# Mutating a nanobody against a DUF2000 family protein

An arginine on a helix, with a glycine just before it and lysines nearby, marks this positively charged site on a DUF2000 family protein from Alphaproteobacteria. All structures and binding effects here are computed estimates that no experiment has tested.

Target: MFETKIAIIVRDDLATWQKLNVTAFLMSGVTGANPDLIGKPYEDCDGNTYLPMSVQPVIVLSGAANVLPNIRNRARGRGVDTVAYIEEMFATGHDDANRAVFAEHGPDEANTVGIALRADKKIVDKITKGAKMHG

Starting nanobody: EVKLVESGGGLVQPGGSLRLSCAASGSISRFLEIGWYRQTPGKQRDLVADIFNNGTTNYGDSVKGRFTISRDNTKNTVYLQMNSLKPEDTAVYYCYGETKELEDYWGQGTQVTVSS

Here is the predicted structure of the unmutated complex.
Amino acid sequence: MFETKIAIIVRDDLATWQKLNVTAFLMSGVTGANPDLIGKPYEDCDGNTYLPMSVQPVIVLSGAANVLPNIRNRARGRGVDTVAYIEEMFATGHDDANRAVFAEHGPDEANTVGIALRADKKIVDKITKGAKMHG
Amino acid sequence: EVKLVESGGGLVQPGGSLRLSCAASGSISRFLEIGWYRQTPGKQRDLVADIFNNGTTNYGDSVKGRFTISRDNTKNTVYLQMNSLKPEDTAVYYCYGETKELEDYWGQGTQVTVSS
Repeated sequence: MFETKIAIIVRDDLATWQKLNVTAFLMSGVTGANPDLIGKPYEDCDGNTYLPMSVQPVIVLSGAANVLPNIRNRARGRGVDTVAYIEEMFATGHDDANRAVFAEHGPDEANTVGIALRADKKIVDKITKGAKMHG
Repeated sequence: EVKLVESGGGLVQPGGSLRLSCAASGSISRFLEIGWYRQTPGKQRDLVADIFNNGTTNYGDSVKGRFTISRDNTKNTVYLQMNSLKPEDTAVYYCYGETKELEDYWGQGTQVTVSS
């Protein structure tokens, strides 16, 4: 049995609304790539049902400007897929515009403001070196 | 079985240069990631630079632009060229390697001192 970890890392200099927005978008990508993360519907004491959510914890970390590119590079080196959010995506209004701005940059040029991944716990811990618990 | 041995540390004046070497007793191709961390007394080890087997490099913010990491697979050696040294670079520098099997290897450390 392998233990996995979900980590979301956001730039520590973002505004609160940006951190919340980035975290939500990044988690959608993790879930889309890993549909088995979504559990059974919730039921309250009266039998009303509610939509399911992740069956495992999501660890949200923060990092300085150099930390996110280092995380991206480590993930690439280990062949781990990531979800990435770049600063220009705050200024876009729709999916096509997001894709267009994302395509303008290579990994060393992009201003990555958020990154997320799911993998074996030990691998995630190695990749996320330099990030800290969001305070 | 791999052992990492650092060399090239010493005393240098501000603005000077040093080149650190990290020799591996086995093949460095087994390392997914190999590079350098540094530590001052009472602090955690901080990333200085590392290099992956595919050539991708990472640098700490305070050294980017001044330090260059490289590897020579034929000599099983990783180099750290340190230019424009500052007193803040004074630390023990450790070679660090991580294999594809998640095994960590640390060298013994070499002292770098930047002072007049």

Numbering runs sequentially along each chain, without an antibody scheme. Mutations are always in the binder, and each mutant is compared with the template, the best design so far.

## Tyrosine 59 to asparagine, leucine 102 to tyrosine

Problem: Tyr59 in CDR2 grazes target Asn66, while Leu102 in CDR3 rests against target Lys122 and Ile123. How do asparagine and tyrosine fare in their places?

Solution: The pair is computed to be unfavorable, and no reliable pose emerges. Tyrosine may suit leucine's nonpolar contact poorly, but either mutation could be responsible.

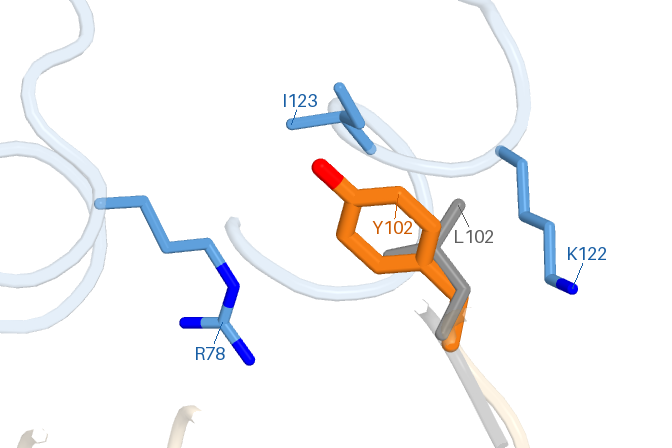
Leucine 102 to tyrosine near target Arg78, Lys122 and Ile123, with the old side chain gray, the new one orange and target residues blue. Dashes in these pictures mark polar contacts in a single prediction; the text goes by what most predictions agree on, which may be fewer bonds.

## Tyrosine 96 to methionine, aspartate 104 to serine

Problem: In CDR3, Tyr96 brushes target Lys129 and Asp104 forms a salt bridge with target Lys126. What follows from methionine at 96 and serine at 104?

Solution: This mutant is computed to be unfavorable. Its placement is uncertain, but neutral serine cannot form a salt bridge, a plausible cost.

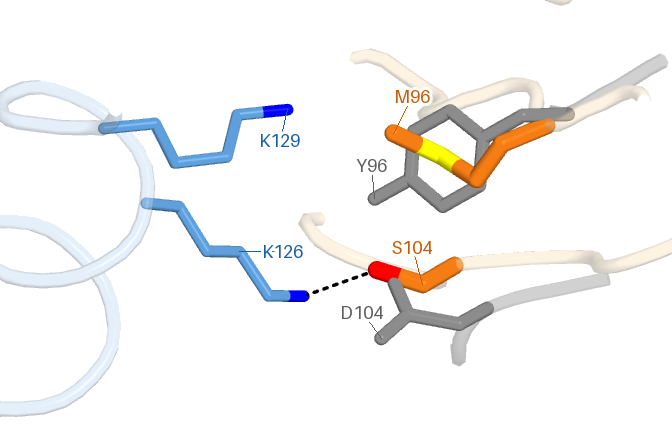
Aspartate 104 to serine and tyrosine 96 to methionine, with target Lys126 and Lys129.

## Phenylalanine 52 to tyrosine

Problem: Phe52 in CDR2 lies against Asn73 and Arg74 of the target helix. What does tyrosine's extra hydroxyl do?

Solution: The addition is computed to be unfavorable. With no dependable pose, contacts cannot explain why.

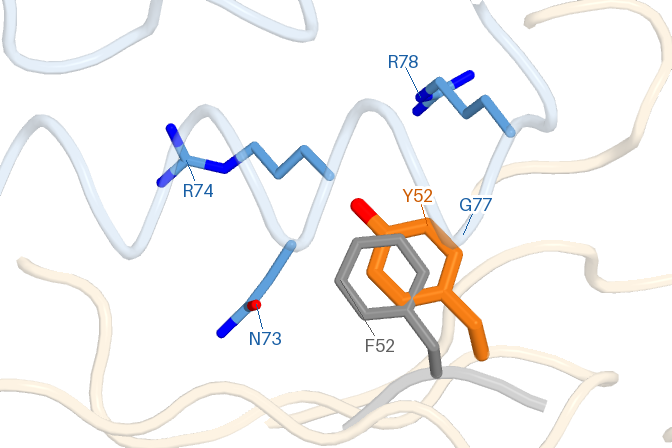
Phenylalanine 52 to tyrosine beside target Asn73, Arg74, Gly77 and Arg78.

## Phenylalanine 52 to tyrosine, aspartate 104 to glutamate

Problem: Phe52 meets target Asn73 and Arg74, and Asp104 pairs with target Lys126. What if tyrosine at 52 comes with a longer acid at 104?

Solution: Together they are computed to be neutral, so the template stays. Tyr52 lies on target Arg74, Gly77 and Arg78, Glu104 keeps the bridge, and binder Glu33 trades target Arg74 for Arg78. Comparison with the previous mutant suggests that glutamate offsets tyrosine's cost.

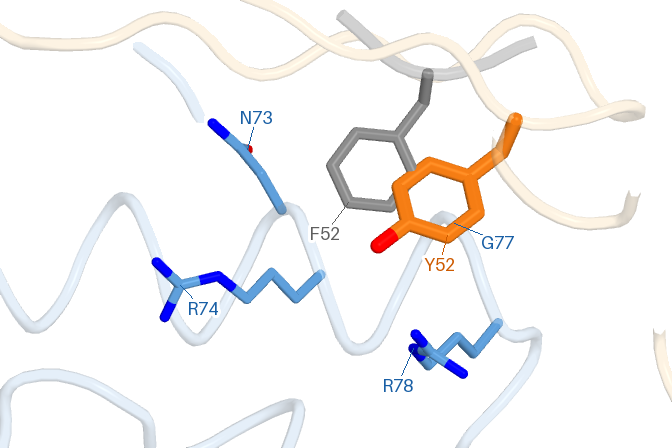
Phenylalanine 52 to tyrosine in the double mutant, with target Asn73, Arg74, Gly77 and Arg78.

## Threonine 56 to valine, threonine 57 to leucine

Problem: In CDR2, Thr56 leans on target Asn73 and Thr57 scarcely reaches it. How do nonpolar replacements fare?

Solution: They are computed to be favorable, and this mutant becomes the template. Val56 covers target Asn73, Arg76 and Gly77, while Leu57 remains peripheral. Binder Asn54 gains hydrogen bonds to the backbone of target Arg76 and Gly77, and binder Glu33 switches from Arg74 to Arg78. Valine's extra methyl may suit the surface that glycine leaves open, though neither mutation is tested alone.

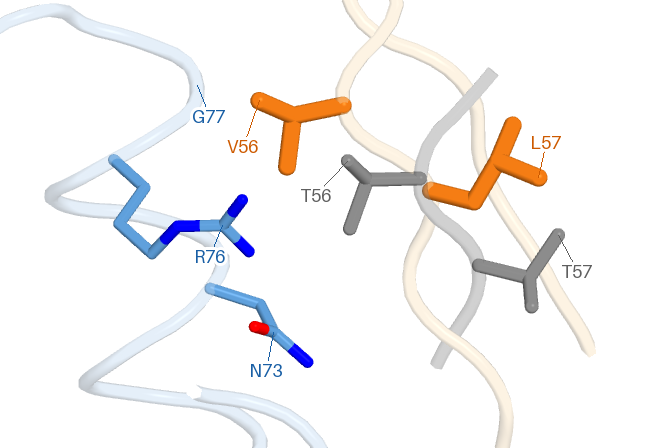
Threonine 56 to valine and threonine 57 to leucine, with target Asn73, Arg76 and Gly77.

## Leucine 57 to phenylalanine, glutamate 98 to valine

Problem: Leu57 skims target Asn73, and Glu98 in CDR3 now bridges target Arg78 and Lys126. What do phenylalanine and valine bring?

Solution: The result is computed to be unfavorable, with no trustworthy pose. Removing an acid from between two positive charges is the likelier cause, although phenylalanine may contribute.

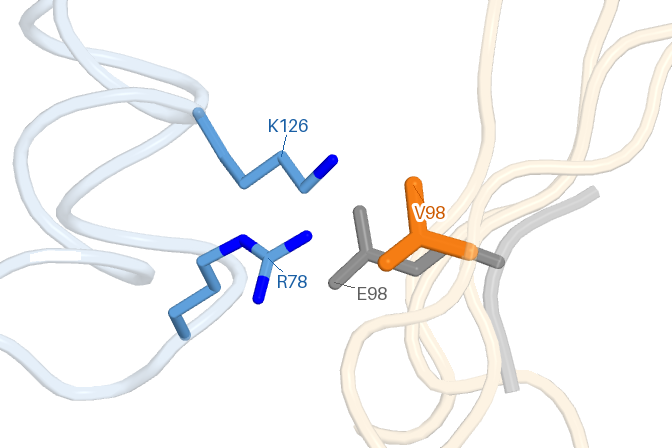
Glutamate 98 to valine, with target Arg78 and Lys126.

## Phenylalanine 52 to tyrosine, alongside Val56 and Leu57

Problem: In this template, Phe52 sits against target Arg74, Gly77 and Arg78. How does tyrosine do here?

Solution: The mutation is computed to be neutral and is not kept. Tyr52 holds Arg74 and Gly77 but loses Arg78, while binder Asn58 picks up target Asn70. The hydroxyl's effect apparently depends on the surrounding sequence.

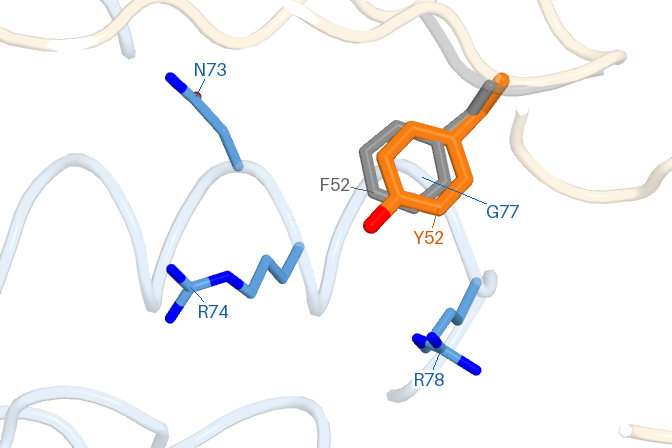
Phenylalanine 52 to tyrosine, with target Asn73, Arg74, Gly77 and Arg78.

## Glutamate 98 to tyrosine

Problem: Glu98 pairs with both Arg78 and Lys126 of the target. What happens with tyrosine in its place?

Solution: This single mutation is computed to be strongly unfavorable, and the pose becomes unreliable. A bulky, neutral ring probably cannot substitute for two salt bridges.

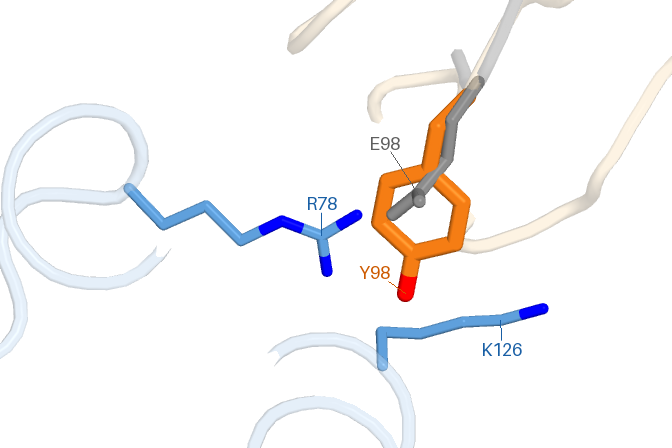
Glutamate 98 to tyrosine, with target Arg78 and Lys126.

## Asparagine 58 to glutamine, leucine 102 to tyrosine

Problem: Asn58 in CDR2 hydrogen-bonds to target Asn73, and Leu102 contacts target Lys122. How do the larger glutamine and tyrosine fare?

Solution: Enlarging both is computed to be unfavorable. Gln58 bonds to target Arg74 instead, and Tyr102 moves to target Ile123. The original partners may offer a better fit, but the two effects cannot be separated.

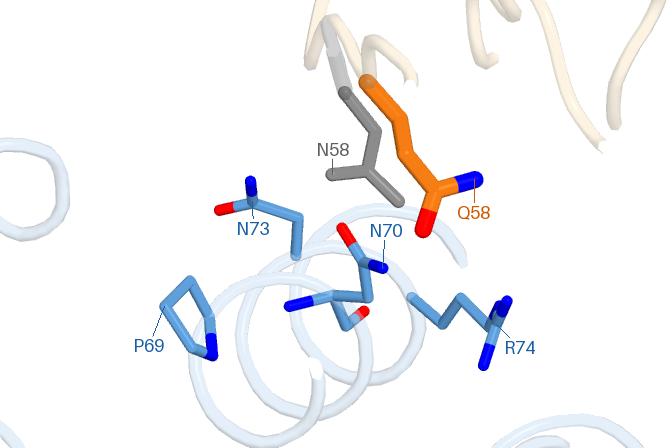
Asparagine 58 to glutamine near target Pro69, Asn70, Asn73 and Arg74.

## Phenylalanine 52 to tryptophan, leucine 57 to glutamine

Problem: Phe52 covers target Arg74, Gly77 and Arg78, while Leu57 just reaches target Asn73. What comes of a larger ring at 52 and an amide at 57?

Solution: The combination is computed to be strongly unfavorable and yields no credible pose. Tryptophan may crowd the helix, though glutamine's share is unknown.

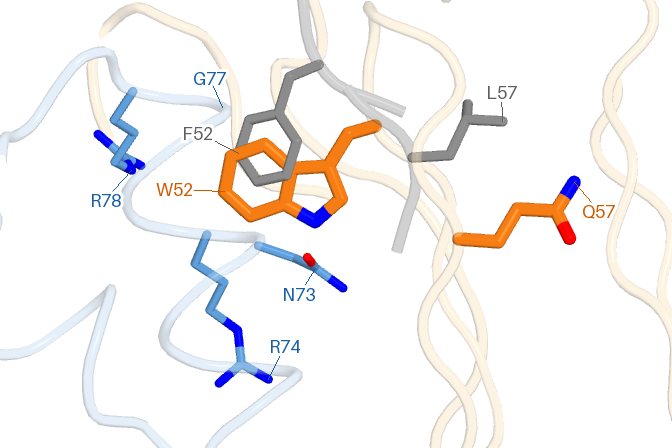
Phenylalanine 52 to tryptophan and leucine 57 to glutamine, with target Asn73, Arg74, Gly77 and Arg78.

## Tyrosine 96 to methionine

Problem: Tyr96 lightly touches target Lys126 and Lys129. What does methionine do by itself?

Solution: It is computed to be neutral, leaving the template unchanged. Met96 makes no persistent target contact, so tyrosine seems to add little here. This points to serine 104 as the earlier pair's problem, although that template differed.

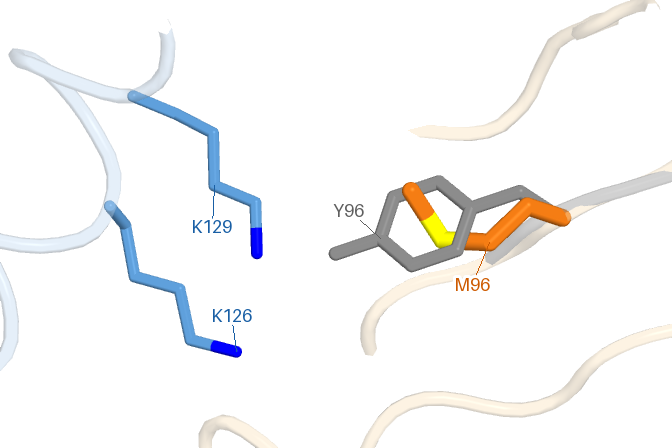
Tyrosine 96 to methionine, with target Lys126 and Lys129.

## Asparagine 54 to histidine, tyrosine 96 to phenylalanine

Problem: Asn54 in CDR2 hydrogen-bonds to the backbone of target Arg76 and Gly77, and Tyr96 grazes target Lys126 and Lys129. How do histidine and phenylalanine compare?

Solution: The exchange is computed to be unfavorable, with no settled pose. Since position 96 tolerates methionine, histidine is the likelier cause, perhaps failing to reproduce asparagine's backbone bonds.

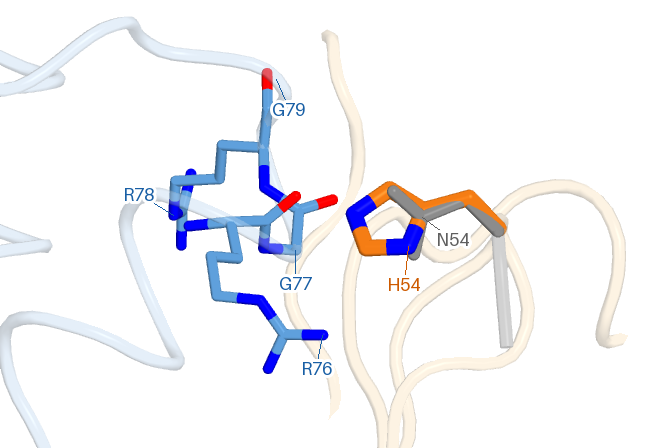
Asparagine 54 to histidine, overlaid on the template's pose, with target Arg76, Gly77, Arg78 and Gly79.

## Phenylalanine 52 to threonine, glutamate 98 to lysine

Problem: Phe52 rests on target Arg74, Gly77 and Arg78, and Glu98 bridges target Arg78 and Lys126. What do threonine and lysine do?

Solution: They are computed to be strongly unfavorable, and the binder cannot be placed reliably. Threonine offers less packing surface and lysine brings a positive charge toward two others, so both could hurt.

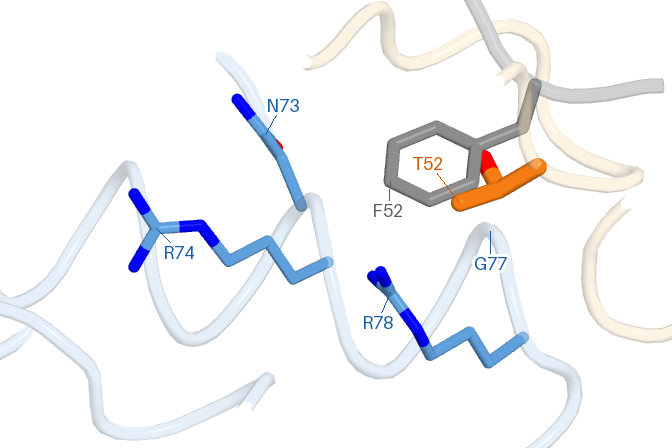
Phenylalanine 52 to threonine, with target Asn73, Arg74, Gly77 and Arg78.

## Leucine 32 to valine, aspartate 104 to glutamate

Problem: Leu32 in CDR1 presses on target Arg78, and Asp104 pairs with target Lys126. What if the first shortens to valine and the second lengthens to glutamate?

Solution: This pairing is computed to be favorable, and both mutations enter the template. Val32 only brushes Arg78, while Glu104 retains the bridge. Glutamate may reach the lysine more comfortably, consistent with its earlier showing, but the contacts do not settle which mutation helps.

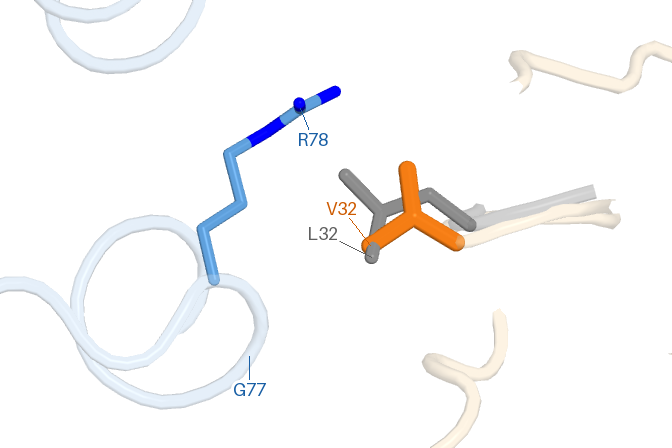
Leucine 32 to valine, with target Gly77 and Arg78.

## Glutamate 98 to aspartate

Problem: Glu98 bridges target Arg78 and Lys126. How does a shorter acid fare?

Solution: Shortening is computed to be favorable, giving a new template. Asp98 keeps both bridges, and binder Leu102 gains contact with target Lys126. Aspartate may hold the same charge with less flexibility and let the loop sit closer.

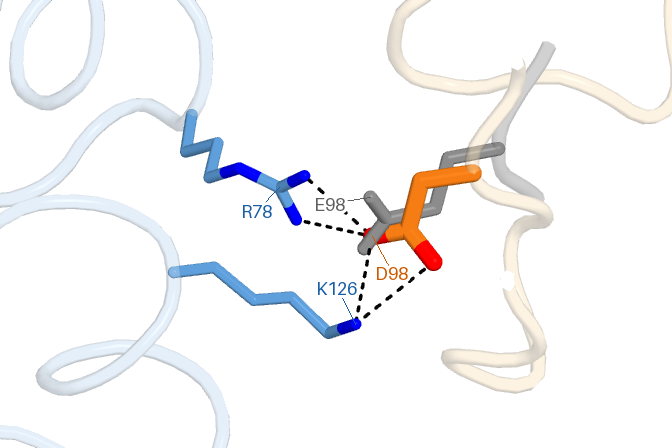
Glutamate 98 to aspartate, with target Arg78 and Lys126.

## What this target wants from a binder

The best design carries Val32, Val56, Leu57, Asp98 and Glu104. It is computed to be far more favorable than the start, with moderate confidence in its interface.

Final nanobody: EVKLVESGGGLVQPGGSLRLSCAASGSISRFVEIGWYRQTPGKQRDLVADIFNNGVLNYGDSVKGRFTISRDNTKNTVYLQMNSLKPEDTAVYYCYGDTKELEEYWGQGTQVTVSS

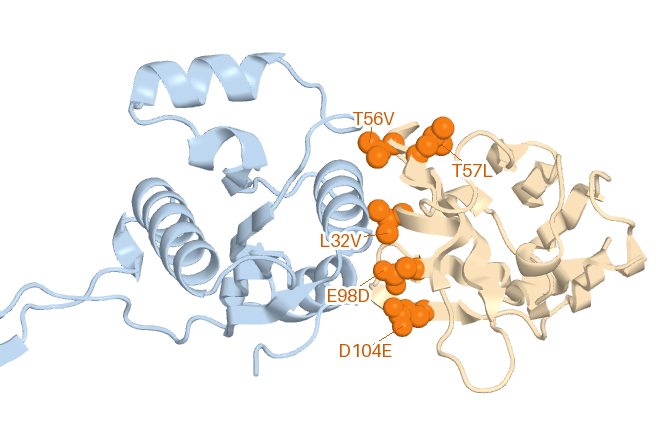
The final complex, with the target pale blue, the binder pale orange and mutated side chains as orange spheres.

The predictions favor acids facing the target's positive charges: binder Glu33 at Arg78, Glu104 at Lys126, and a short Asp98 between the two. Along the helix, they favor binder Phe52 and Val56 over target Gly77, with Asn54 bonding to the backbone and Asn58 to target Asn73. Binder Leu102 supplies nonpolar contact with target Lys122, Ile123 and Lys126, while Tyr37 and Tyr96 hydrogen-bond to target Lys129 in the final model.

Above all, the predictions argue against losing the negative charge at binder position 98. Mutants that neutralize 104, greatly resize 52, or enlarge 54, 58 or 102 also fare worse, although those warnings rest on paired mutations.